# Substitutions in a minibinder against a Chloroflexota cytochrome c domain

The target was a cytochrome c domain-containing protein from Chloroflexota.

Target sequence: MINGTEVPPVADLIPENISEGEQLYMEYCASCHGINLEGALNWKIPLEDGTLPPPPQDNSGHTWHHSDAILQRIVLEGGAKLYGGTMPAFDDQLTQEQAAMILDYFKSQWGKDEREYQWWITVTENK

Starting binder: SKVDAKRLLRILSRLDRFVKKQGIDEKDKEVVRAYERIRALRYVKLKKTLRAQVRYNIKSAKYLLRTRKINRKVLRAMLRALKEIERSL

Here is the predicted structure of the unmutated complex.
């Protein structure tokens, strides 16, 4: 049981997917979001154009507040269509499976509470 | 199309040597993070991806140069390296 709701057990992360996810993160994400998932230091303060800097992808950010489906869409479709941001779309460069591997890398860096909360969101969002 | 990895690494290595000689005042963690993000460009394989990341890093470097009183030589070197990468794309 997570968050007072009975849900399937949190899925185990597969080490090979974490490792490939890390490589993909370095190739596609790290130059904006940081090699240690730390984002921009003042990521909550809009830039001159009104957009937000790249947020952290570890516990200190808000990425774990979203379902797998939303996170995969953000990676593949970018920020412009979903929230008017400047993050580029990667759907012509990454597959859904590769986006899921990047998410597995993020999940490996989160704490237990964050992982369980995000799992709960993912398994309950369409119910 | 793919990034010319040898040219990219040459540009980044030149920046790294300059930064090592100048030193970064690490009290400003945002400049340290910005430099490390530029170093991460070495992992990028595709020109489309590199162009997008370089443009963000130029915006970040320009902001820092406008707002910081320290690390200015390093920030200028970072911006120069980024513009050189952009021109090579």

All structures and changes in binding described here were computed, not measured.

## Around the target's Glu27 and Ser31

V44T left the binder's predicted hold tighter than the starting design's, and this variant became the incumbent. In the loop between binder helices 2 and 3, Val44 had only grazed target Glu27. Threonine, similar in shape but bearing a hydroxyl, hydrogen-bonded to that residue's backbone, as did binder Gln53. These bonds plausibly helped, although contacts also shifted elsewhere.

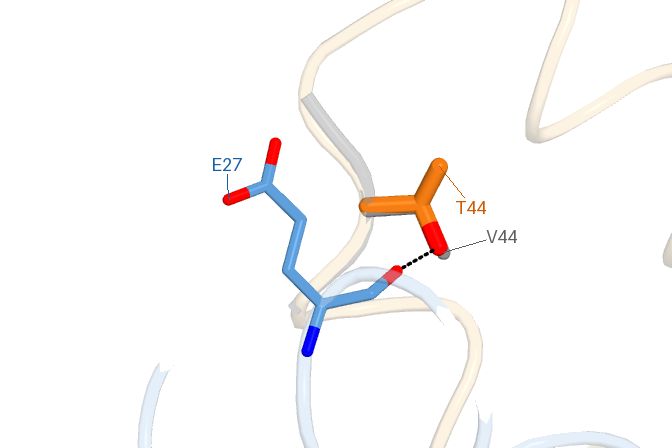
V44T beside target Glu27, with the old side chain in gray, the new one in orange and the target in blue. Here and below, any dashes link polar atoms that lie close in one sampled model; the discussion ignores those that don't recur across predictions.

With the binder carrying R33K+A40T+T49L, predicted affinity fell sharply. Binder Arg33 had hydrogen-bonded to the backbone of target Glu38 and Gly39, while binder Ala40 had rested on target Ala30 and Ser31. Binder Thr49, in helix 3, had touched target Tyr28 and bonded to Gln93. The variant could not be placed reliably, and no single substitution could be blamed.

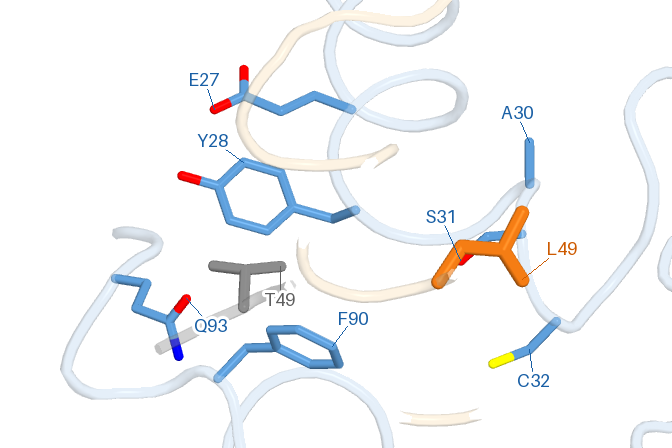
T49L laid onto the earlier design's pose, near target Tyr28, Phe90 and Gln93.

When S1M+E36R+Q53M went into the binder, computed affinity dropped steeply, leaving no dependable model of the complex. Binder Ser1 had made no lasting contact, and Glu36 had only brushed target Ile35. Binder Gln53, however, had hydrogen-bonded from helix 3 to target Ser31 and the backbone of Glu27 and Tyr28. Methionine cannot replace an amide's bonds, making Q53M the likeliest cause, though an unproven one.

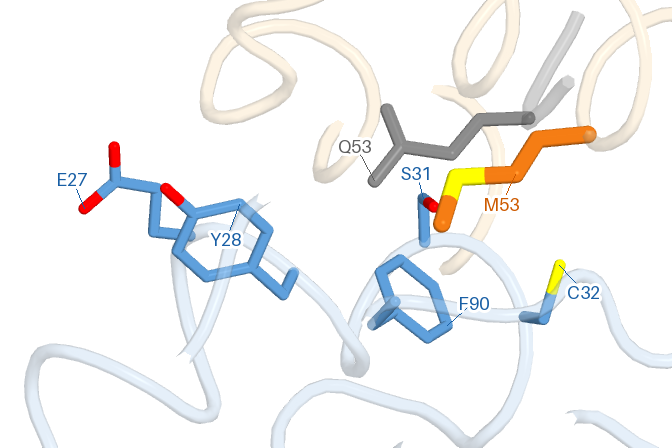
Q53M among target Glu27, Tyr28, Ser31 and Cys32.

The R37Q variant's modelled binding fell far short of the incumbent's. Binder Arg37, in helix 2, had lain against target Ser31 and Cys32. With glutamine there the binding arrangement was uncertain, so the contacts offered no clear explanation.

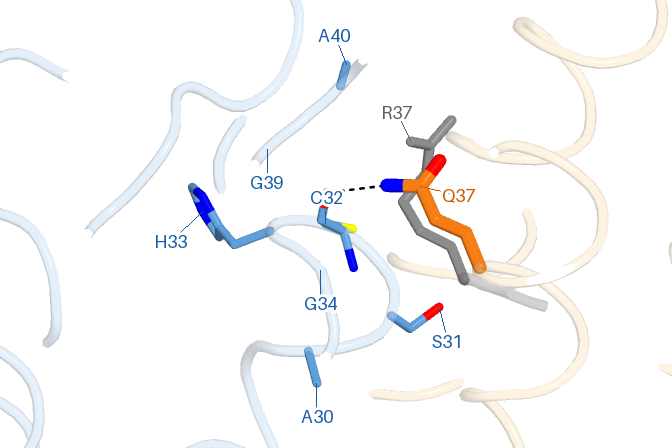
R37Q near target Ser31, Cys32, Gly34 and Gly39.

Taken together, R37Q+N57H+K62R appeared to favor binding in the prediction, and all three were carried forward. Binder Gln37 now lay against target Gly34, hydrogen-bonded to the Gly39 backbone and used its own backbone to bond to target Ser31. In helix 3, binder His57 kept asparagine's bond to the Ser31 backbone and added one to its side chain. Binder position 62 made no steady contact as either lysine or arginine. A substitution that had been harmful alone was thus accommodated in company, perhaps because histidine secured the same patch.

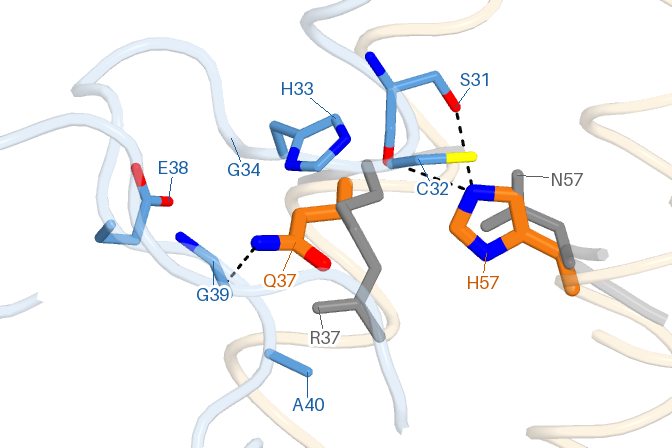
R37Q and N57H around target Ser31, Cys32, Gly34 and Gly39.

## The flanks at the target's Gln93 and Leu41

T49I made predicted binding much weaker. Binder Ile49 kept the contact with target Tyr28 and reached Phe90, but lost threonine's hydrogen bond to target Gln93. Despite the aromatic neighbors, the hydroxyl seemed to be worth more here than extra hydrophobic bulk.

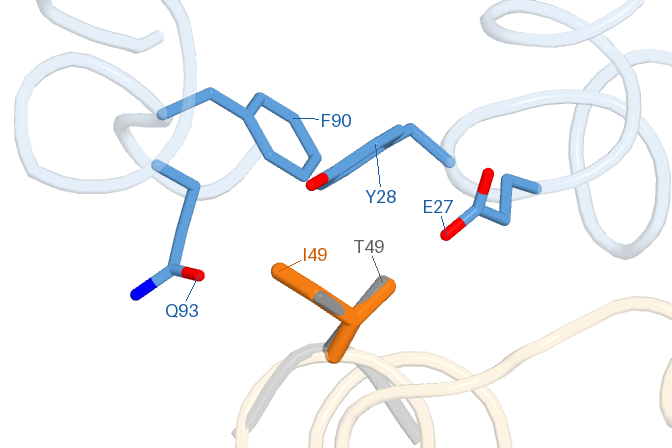
T49I beside target Tyr28, Phe90 and Gln93.

R33L+A40T+L41I left the modelled hold far looser than the incumbent's, with no trustworthy placement. Leucine could not reproduce binder Arg33's bonds to the backbone of target Glu38 and Gly39. Binder Ala40 and Leu41 had both sat against target Ser31, where β-branched replacements might crowd the interface or strain helix 2. These effects could not be separated.

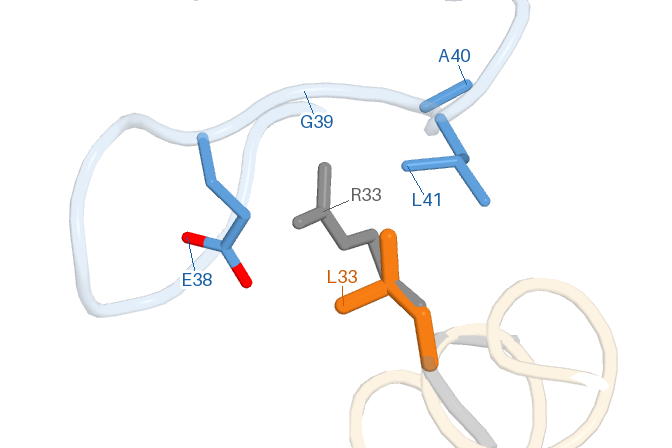
R33L facing target Glu38, Gly39, Ala40 and Leu41.

With the binder carrying K29M, expected affinity fell. At this helix 2 position, lysine and methionine alike only skimmed target Leu41, so the contacts did not account for the loss.

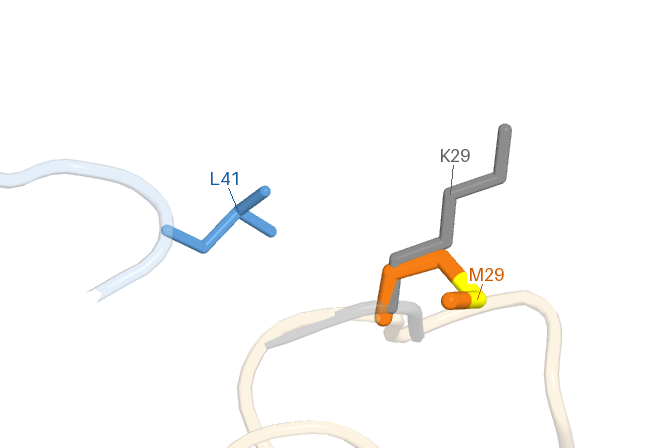
K29M near target Leu41.

## The binder's helix 2 and adjoining loop

When K45Y was put into the binder, predicted affinity fell a long way, and the complex could no longer be modelled with confidence. Lys45, in the binder's loop, had leaned on target Glu27. A flexible, positive side chain may suit that acidic neighbor better than an aromatic ring, although no salt bridge had been seen.

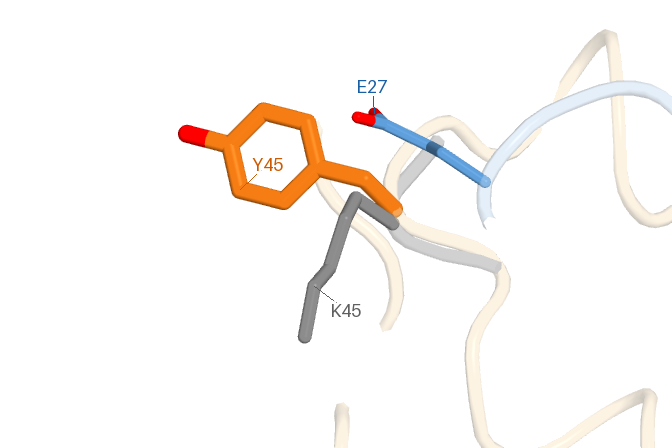
K45Y beside target Glu27.

The Q37R variant underperformed the incumbent in computed binding. The restored arginine formed a salt bridge with target Glu38 and bonded to the backbone of Cys32 and Gly39. However, the bond from the binder's backbone to target Ser31 disappeared, and binder Gln53 lost contact with target Cys32. With His57 and Arg62 in the binder, glutamine was preferred, possibly because close seating mattered more than an added charge pair.

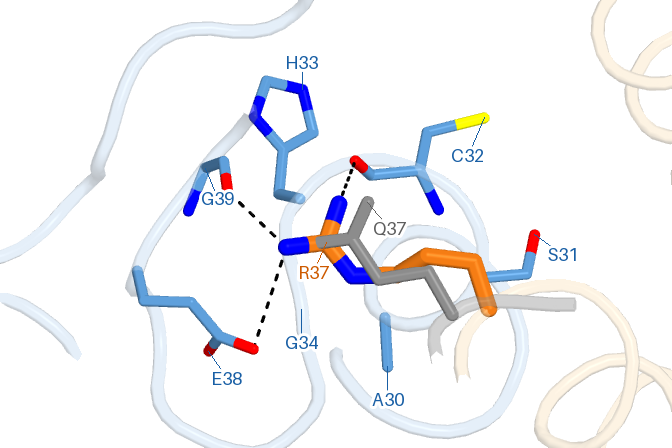
Q37R among target Ser31, Cys32, Glu38 and Gly39.

Taken on its own, L46E appeared to favor predicted binding, and it joined the incumbent. Leu46, in the binder's loop, had touched target Tyr28 and Gln93, whereas glutamate kept only the Tyr28 contact. A charged group may suit a partly exposed loop, but no new contact explained the gain.

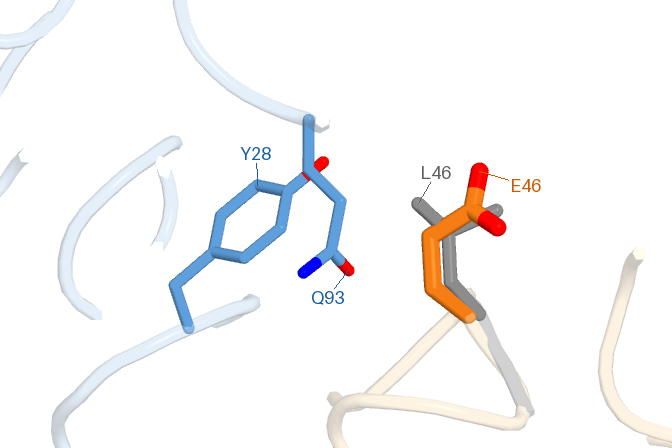
L46E near target Tyr28 and Gln93.

Q37N+T44R+T49Q made modelled binding far weaker and gave no credible bound arrangement. Asparagine may have been too short to reach target Gly39 as binder Gln37 had. Binder Thr44, by now only grazing target Glu27, became much bulkier. Binder Thr49 had fitted against target Tyr28 and Phe90 while bonding to Gln93, a geometry that a longer side chain might spoil. Any of these could have contributed.

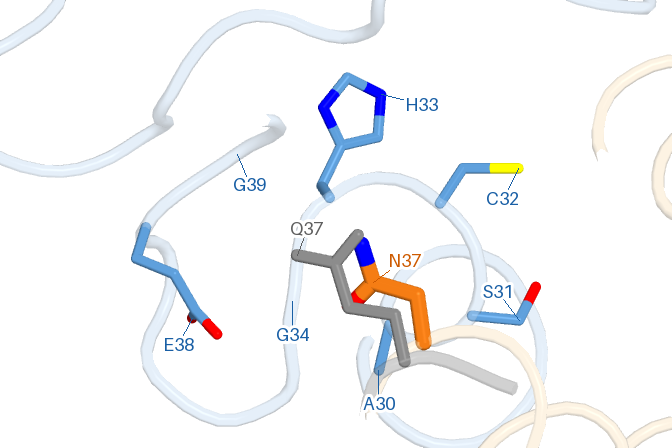
Q37N near target Ser31, Gly34 and Gly39.

E30Q+L41R+K48Q left the predicted hold much looser, again without a reliable structure. Binder Glu30 had hydrogen-bonded to target Asn42, and binder Lys48 had formed a salt bridge with target Asp92. The variant neutralized both binder residues and put a long, charged side chain where binder Leu41 had met target Ser31. The individual costs remained unknown.

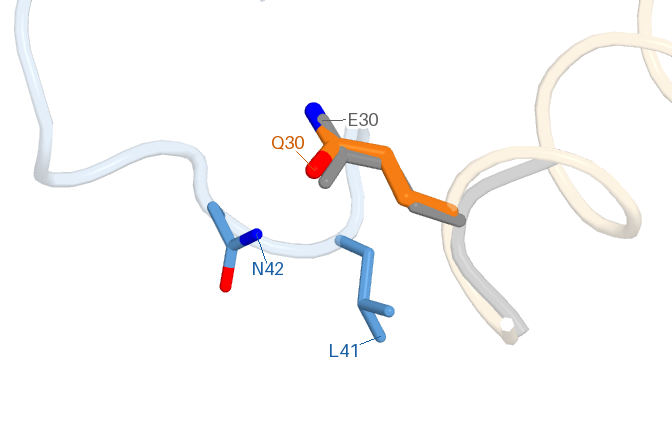
E30Q laid onto the earlier design's pose, beside target Leu41 and Asn42.

## The rings facing the target's Met26 and Ser31

With the binder carrying Y43T, computed affinity fell heavily. Binder Tyr43, in helix 2, had rested on target Met26. Threonine hydrogen-bonded to the Met26 backbone instead, and binder Glu46 lost its contact with target Tyr28. The new bond apparently could not repay the lost packing, which fits the favorable way aromatic rings often meet methionine.

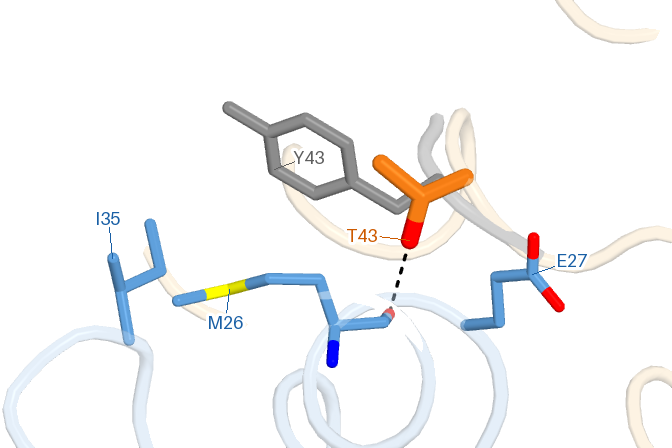
Y43T near target Met26, Glu27 and Ile35.

When H57S went into the binder, predicted affinity dropped sharply. Binder His57 had bonded to both the backbone and side chain of target Ser31, while serine, presumably too short, made no steady contact. Helix 2 contacts also rearranged, with binder Arg33 trading its bond to the backbone of target Glu38 for a salt bridge. This supported an anchoring role for histidine.

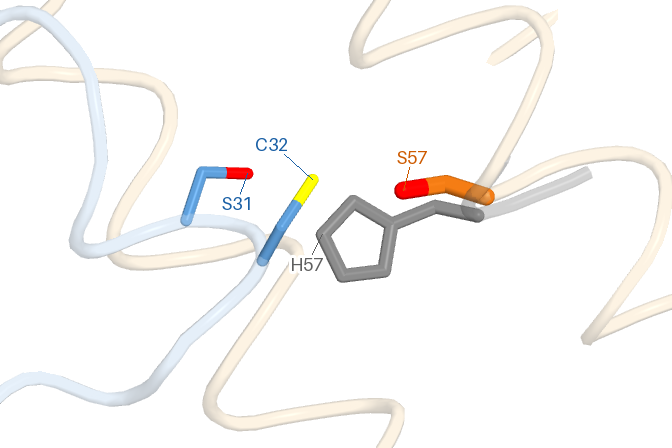
H57S opposite target Ser31 and Cys32.

The Y43W variant's modelled binding underperformed the incumbent's. Tryptophan still lay against target Met26, but binder Lys59 lost a hydrogen bond to target Thr51 elsewhere. The penalty was smaller than with threonine, suggesting that a ring helped at this position and that tyrosine's fitted better.

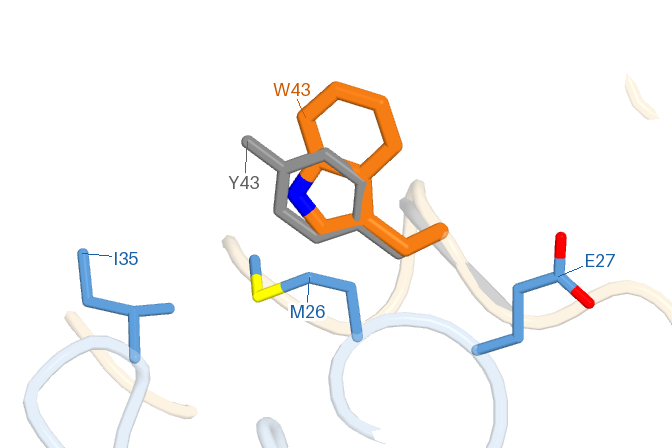
Y43W near target Met26, Glu27 and Ile35.

## The interface as a whole

The best design carried R37Q+V44T+L46E+N57H+K62R, and its predicted binding was far better than the starting design's, with a confidently modelled interface.

Final binder: SKVDAKRLLRILSRLDRFVKKQGIDEKDKEVVRAYEQIRALRYTKEKKTLRAQVRYHIKSARYLLRTRKINRKVLRAMLRALKEIERSL

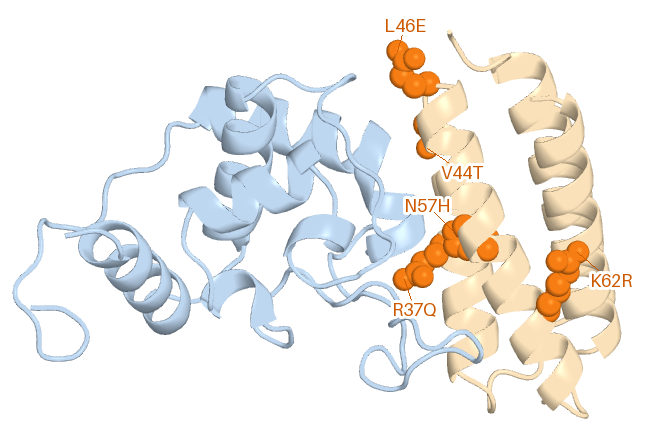
The whole final complex, with the target in pale blue, the binder in pale orange and the side chains that differ from the start as orange spheres.

The predictions favored a binder that surrounded target Ser31 and the nearby backbone with hydrogen-bonding groups of suitable reach. On the binder, that meant histidine at 57, glutamine at 37 once His57 and Arg62 were present, and probably glutamine at 53. They also favored tyrosine at 43 against target Met26 and a small hydroxyl-bearing threonine at 49 for target Gln93. In the binder's loop they preferred polar residues: Thr44, Lys45 and Glu46.

Binder Glu30, Arg33 and Lys48 supplied flanking polar contacts, and Ala40 and Leu41 close nonpolar packing, though these were changed only in combinations. The salt bridges from binder Lys59 and Arg66 to target Asp49 and Glu48, respectively, went untested.

The predictions disfavored replacing the binder's hydrogen-bonding side chains with hydrophobic ones, shortening His57, exchanging Tyr43 for threonine or tryptophan, and putting methionine at 29. Nor did they reward a new hydrogen bond or salt bridge that came at the expense of the existing fit around target Met26 and Ser31.